# Nanobody designs against a glutaredoxin domain-containing protein

The target was a glutaredoxin domain-containing protein from unclassified Candidatus Peregrinibacteria.

Target sequence: MSIDLYTTPTCGYCKQLKAVLQEKKIAYVAHDVTTSEKDFNVMQEATNGGTSVPVTVIDKGTPKQQVAVGFDDAMALLKLS

Starting nanobody, numbered sequentially along the chain: QVQLVESGGGLVQAGGSLRLSCAASGSDSFVYSMGWYRQAPGKQRELVAAIRLFGSPDYADSVKGRFTLSRDNAKNTVYLQMNSLKPEDTAVYYCNVEGDRQYWGQGTQVTVSS

This is the structural model for those sequences.
């Protein structure tokens, strides 16, 4: 299982989600969409043009890929709620 | 919801400089486009300068070469450096941002005296 987070530096819920994953020792890769047009485009495609962060992508690039928009949906998708 | 904090306006003599800043904050939205509009008394609000998250600034013809727009993406903040100010630049300057919708600042007065 891979976890990719699409975040910004000013996003409070992004910081909270990272803190939960770190406390639970769950591996993830964070992408700052404000510094990478490639990562911004990936996020836009995954959310069909959304502007909300964090975006959580599970099993990126596979047929089992899942996407959650926002902190609460990420927590539910990861079964941490 | 995006909240805007504008600063940097004031009174300055012709030929002088001012620097405006506008910081956008919101708990879980990013800002795609940021910029400045201005409105002088009796006139319609007009674009001064705008910049997208990944792009070059666009300027009104009347300010090209005198005004410089820059953006700090990490801080969601835009800066307008206004040089060689003229009395015609006197207006209320409004920060404008586009995220999930358009947002407007409360406005900051810039007054250029001769």
């Amino acid at each position: 299982m891979s976890i990719d987070l699409y975040t910004t530096p000013t996003c409070g819920y992004c910081k909270q989600l990272k803190a939960v994953l770190q406390e639970k020792k769950i591996a993830y890769v964070a992408h700052d969409v404000t510094t990478s047009e490639k990562d911004f485009n990936v996020m836009q495609e995954a959310t069909n043009g959304g502007t909300s962060v964090p975006v959580t992508v599970i099993d990126k690039g596979t047929p089992k890929q899942q996407v959650a928009v926002g902190f609460d949906d990420a927590m539910a998708l990861l079964k941490l709620s | 919801q995006v909240q805007l904090v504008e600063s940097g306006g004031g009174l300055v003599q012709a030929g002088g400089s001012l620097r405006l800043s506008c910081a956008a904050s919101g708990s879980d939205s990013f800002v795609y486009s940021m910029g400045w509009y201005r409105q002088a008394p009796g006139k319609q609000r007009e674009l001064v300068a705008a910049i997208r998250l990944f792009g070059s600034p666009d300027y009104a013809d009347s300010v090209k070469g005198r005004f410089t727009l820059s953006r700090d993406n990490a801080k969601n903040t835009v800066y307008l450096q206004m040089n060689s100010l003229k009395p015609e630049d006197t207006a209320v300057y409004y920060c404008n941002v586009e995220g999930d919708r358009q947002y407007w600042g409360q406005g900051t007065q810039v007054t250029v005296s001769s």

All structures and binding outcomes here were estimated computationally, and none was measured.

## F54->I

The binder's F54, in CDR2, lay against target T34, S36, E37 and F40. The model said F54->I weakened the interface, so the starting design was kept. The variant could not be placed reliably on the target. Isoleucine probably could not cover this patch as a flat aromatic ring did.

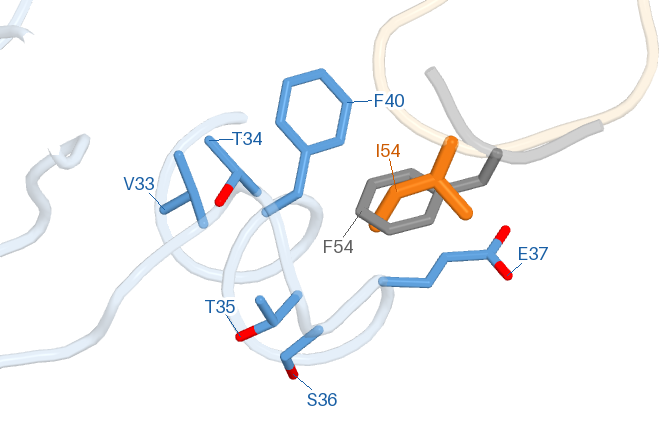
F54->I near target T34, S36, E37 and F40, with the old side chain gray, the new one orange and target residues blue. Here and below, any dashes link polar atoms that lie close in one sampled model; the discussion ignores those that don't recur across predictions.

## S29->G + F30->V

In CDR1, S29 grazed target T51, while F30 contacted target F40, M43, T51 and V53 and formed a backbone hydrogen bond with T51. Under this variant, the predicted interaction was favoured, and it became the best design so far.

G29 skimmed target T51, S52 and V53. V30 kept F40, T51 and the backbone bond, although binder S27 lost its backbone bond to target G12. A smaller side chain and a more flexible loop may have eased the fit.

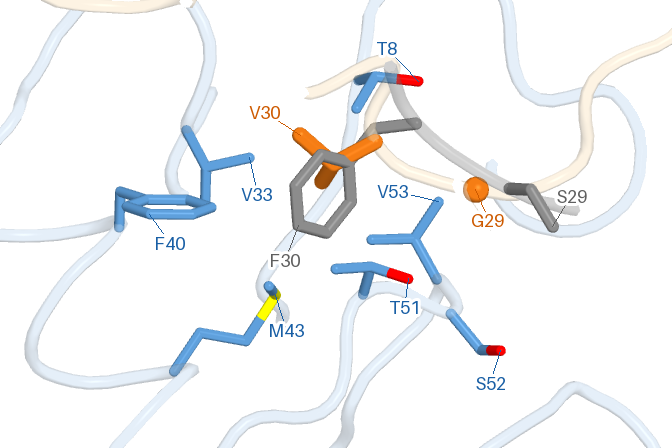
F30->V and S29->G near target F40, M43, T51, S52 and V53.

## D28->W + G99->F

D28 in CDR1 rested against target Y13 and made a backbone hydrogen bond with target V53, while G99 in CDR3 brushed target T51. The bottom line was poorer predicted binding, and both changes were dropped. W28 kept the backbone bond but lost Y13, and F99 still only brushed T51. The large rings apparently added bulk without useful packing.

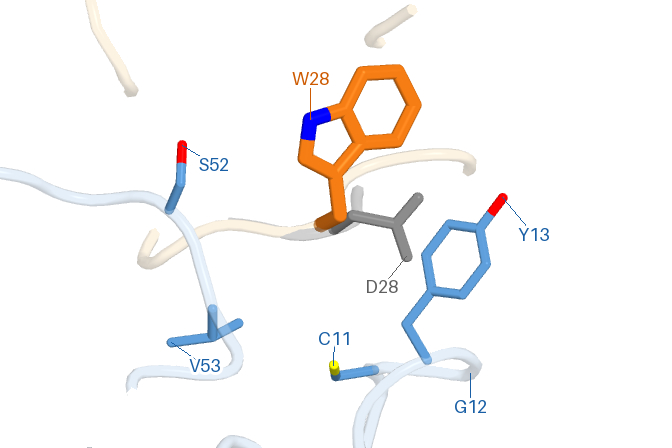
D28->W near target Y13, S52 and V53.

## G29->S + R52->K

G29 lightly touched target T51, S52 and V53, and R52 in CDR2 had no consistent contact. The model left the interface about as strong as before, so neither change was kept. S29 settled against T51, and K52 made no lasting contact. Glycine therefore seemed dispensable at position 29.

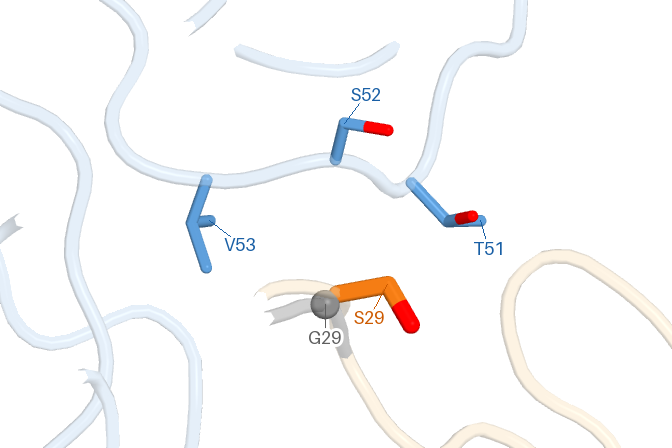
G29->S near target T51, S52 and V53.

## G29->D + Y32->F + F54->N

G29 skimmed target T51 to V53, Y32 in CDR1 grazed target F40, and F54 covered target T34, S36, E37 and F40. The predicted interaction was strongly disfavoured, and the design was discarded. No dependable binding mode emerged. Losing the F54 ring was a plausible cause, given F54->I, but the new charge at 29 or the missing hydroxyl at 32 could have contributed.

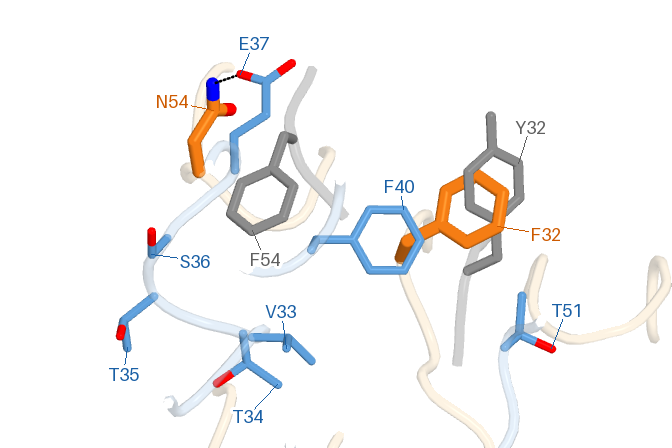
F54->N and Y32->F near target T34, S36, E37, F40 and T51.

## G29->L + V30->I

G29 sat loosely by target T51 to V53, and V30 contacted target F40 and T51. Predicted binding was essentially unaffected, so the best design so far stood.

L29 leaned on T51. I30 kept the backbone bond to T51 and traded F40 for target M43 and V53. Binder Y32 gained packing with target Q44 and hydrogen bonds to Q44 and the target G49 backbone. The extra contacts brought no clear benefit, perhaps offset by the lost F40 packing.

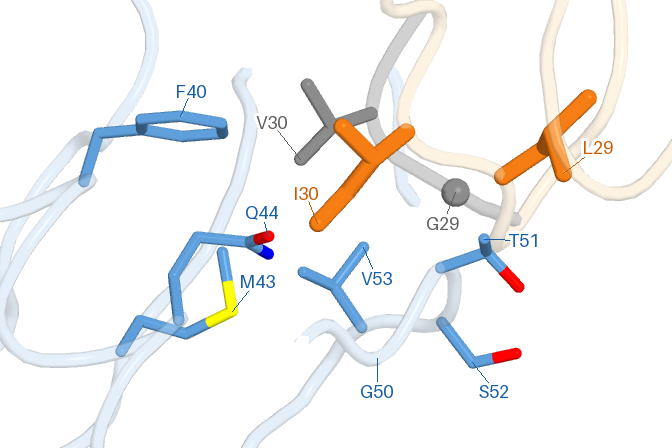
V30->I and G29->L near target F40, M43, Q44, T51 and V53.

## S27->G + V30->L + G99->S

S27 in CDR1 grazed target T10 and C11, V30 lay against target F40 and T51, and G99 brushed T51. The model said these changes weakened the interface, and none was retained. The variant's placement was uncertain. Leucine may have fitted poorly, or glycine may have loosened CDR1, but the effects could not be separated.

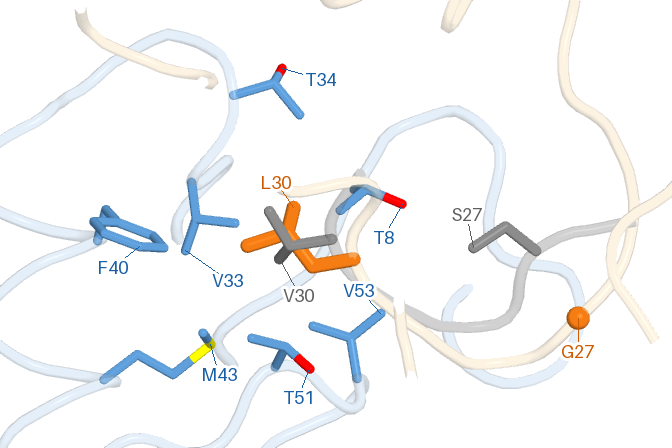
V30->L and S27->G near target T8, F40, M43, T51 and V53.

## V30->F + G99->Y

V30 nestled against target F40 and T51, and G99 made only marginal contact with T51. The modelled interaction was heavily disfavoured, and the pair was rejected. No credible complex was predicted. The starting design had accommodated F30, so tyrosine at 99, or crowding between the two rings, may have been responsible.

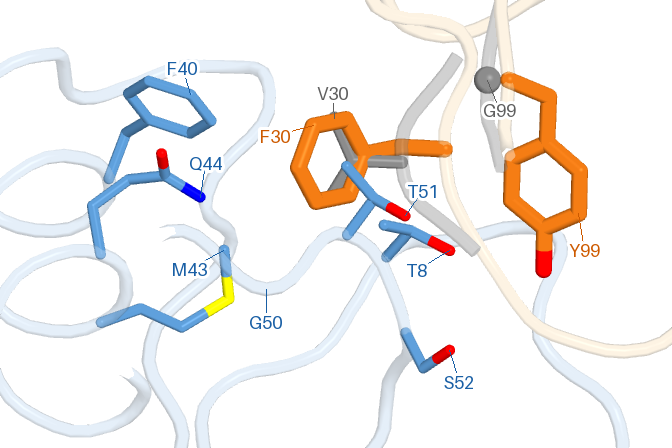
V30->F and G99->Y near target F40, M43, T51 and S52.

## Y32->I + D100->R

Y32 only grazed target F40, and D100 in CDR3 only grazed target T51. The result was improved predicted binding, making this the best design so far. I32 packed against both F40 and T51, while R100 brushed T51 and target S52. Closer hydrophobic packing at 32 seemed the likelier explanation, although it was not tested alone.

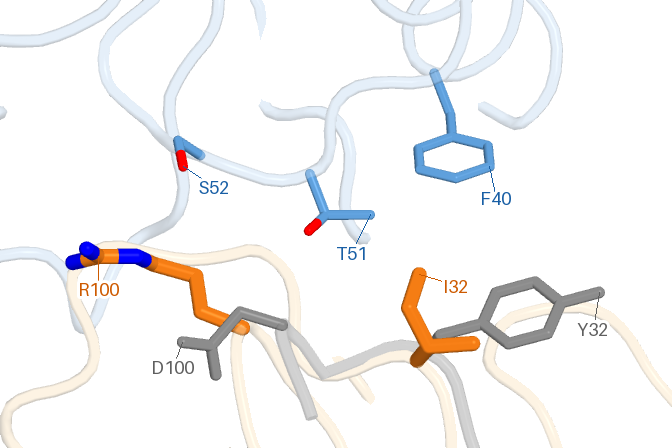
Y32->I and D100->R near target F40, T51 and S52.

## D28->N + L53->W + G99->A

D28 touched target Y13 and bonded to the target V53 backbone, L53 in CDR2 lay against target F40, and G99 had no regular contact. The model said the interface was much weaker, so the changes were discarded. It found no reliable arrangement for the complex. Tryptophan may have crowded F40, although the lost charge at 28 or the added methyl at 99 could also have mattered.

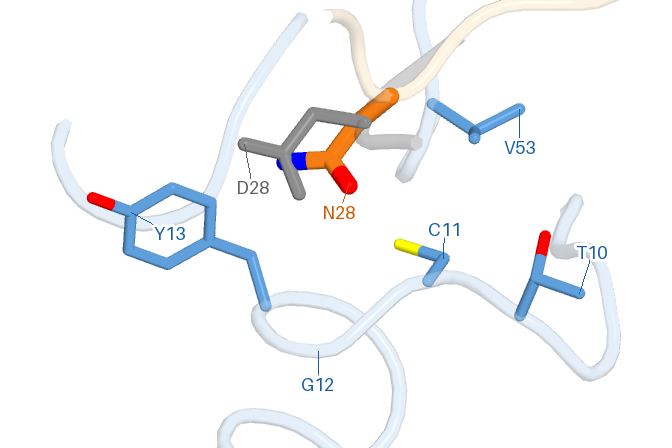
D28->N near target C11, G12, Y13 and V53.

## V30->S + F54->N

V30 and F54 both contacted target F40, with V30 also meeting target T51 and F54 meeting target T34, S36 and E37. The predicted interaction was strongly disfavoured, and neither change was carried forward. The variant had no convincing placement. Two polar replacements probably stripped hydrophobic cover from F40.

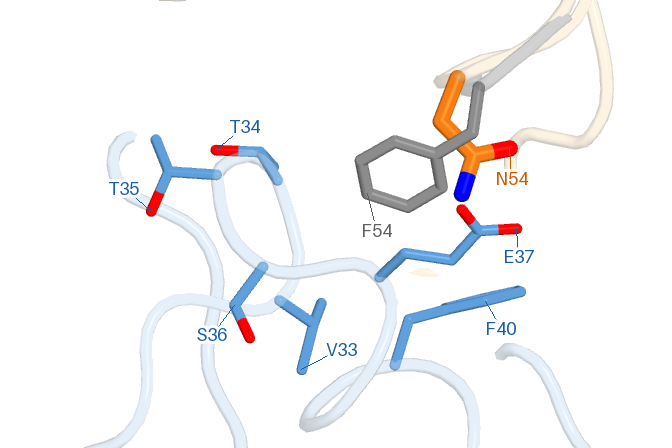
F54->N, laid onto the earlier design's pose, near target T34, S36, E37 and F40.

## V30->T

V30 sat against target F40 and T51, its backbone bonded to T51. Predicted binding was far poorer, so valine stayed. The model could not settle on a binding mode. Threonine has nearly valine's shape but swaps a methyl for a hydroxyl, suggesting that this site needed a nonpolar side chain.

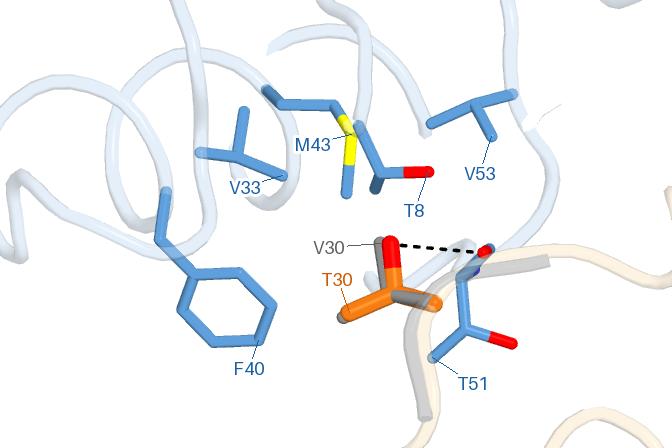
V30->T near target V33, F40, M43, T51 and V53.

## S33->T + G99->P + Q102->E

S33 in CDR1 and G99 and Q102 in CDR3 had no persistent target contacts. The model said these changes strengthened the interface, and this became the best design so far. P99 brushed target T51, while T33 and E102 still made no lasting contact. The contacts did not explain the gain, though proline may have stiffened CDR3 in a useful shape.

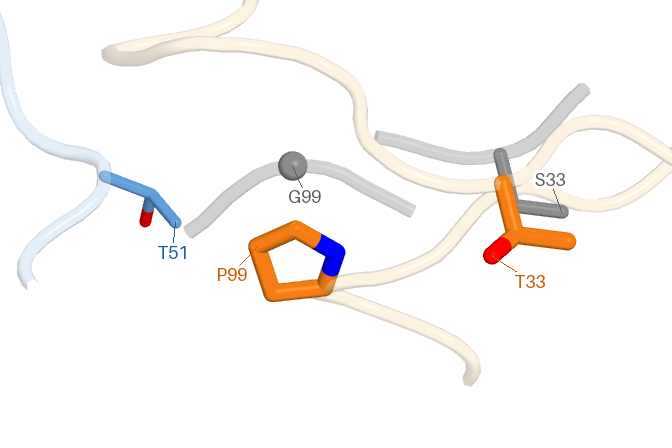
G99->P and S33->T near target T51.

## L53->A

L53 rested against target F40. With alanine there, the predicted interaction was strongly disfavoured, and leucine was kept. A53 no longer held contact with the target, and framework N76 lost its hydrogen bond to target T10. Alanine was probably too short to reach F40, which may have let the binder shift.

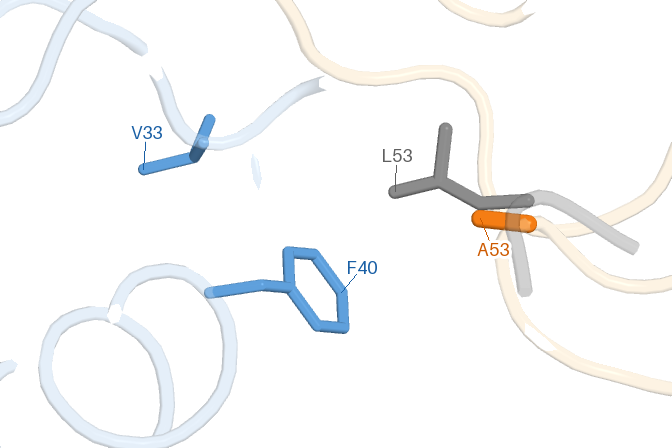
L53->A near target V33 and F40.

## G29->S + R100->G

G29 skimmed target T51 to V53, and R100 by now had no consistent contact. Predicted binding was about the same, so neither change was adopted. S29 met T51, G100 made no lasting contact, and binder V30 gained contact with target V33. Arginine thus appeared unnecessary at 100 in this background.

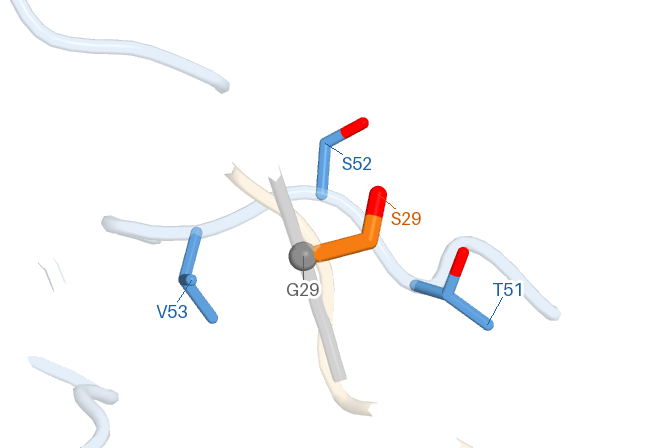
G29->S near target T51, S52 and V53.

## L53->I

L53 packed against target F40. The model said L53->I strengthened the interface, and the change was kept. I53 also contacted F40, so no new partner explained the gain. Branching closer to the backbone may have given a snugger fit against the ring.

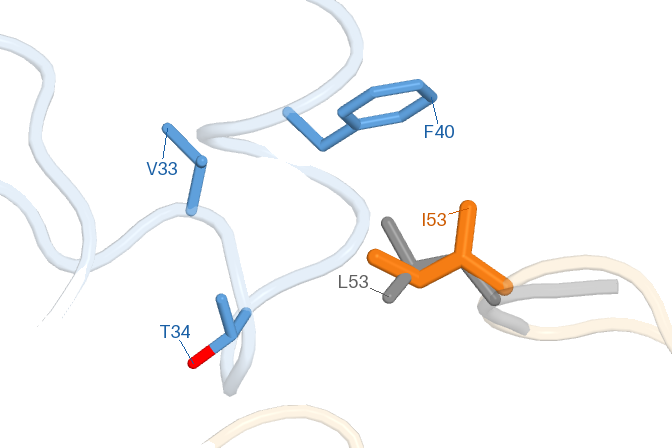
L53->I near target V33, T34 and F40.

## Final design

The best design overall carried S29->G + F30->V + Y32->I + S33->T + L53->I + G99->P + D100->R + Q102->E. Its interface was confidently modelled, and its predicted binding was far better than at the start.

Final sequence: QVQLVESGGGLVQAGGSLRLSCAASGSDGVVITMGWYRQAPGKQRELVAAIRIFGSPDYADSVKGRFTLSRDNAKNTVYLQMNSLKPEDTAVYYCNVEPRREYWGQGTQVTVSS

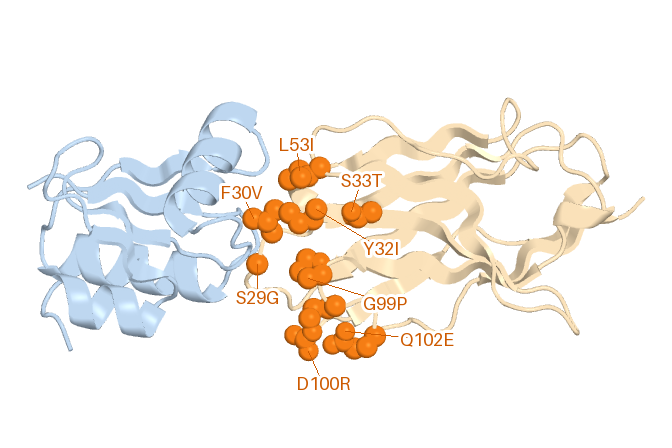
The final complex, with the target pale blue, the binder pale orange and side chains that differ from the start as orange spheres.

## What this target wants from a binder

The predictions favoured a hydrophobic cluster around the target's helical F40, built from binder V30, I32, I53 and F54. Position 30, which also met target M43, suited a compact nonpolar residue. Isoleucine served at 32 and outperformed leucine at 53. Position 54 appeared to need its aromatic ring to span target T34 to E37 and F40.

Hydrogen bonds framed this cluster in the model. The binder's D28 and V30 backbones paired with those of target V53 and T51, while framework N73 and N76 bonded to the target's T34 backbone and T10, respectively. Positions 29 and 100 looked more permissive.

The predictions argued against a polar residue at 30, a very short side chain at 53 and loss of the ring at 54. Large aromatics at 28, 53 or 99 also appeared only in designs with poorer predicted binding, though always alongside other changes.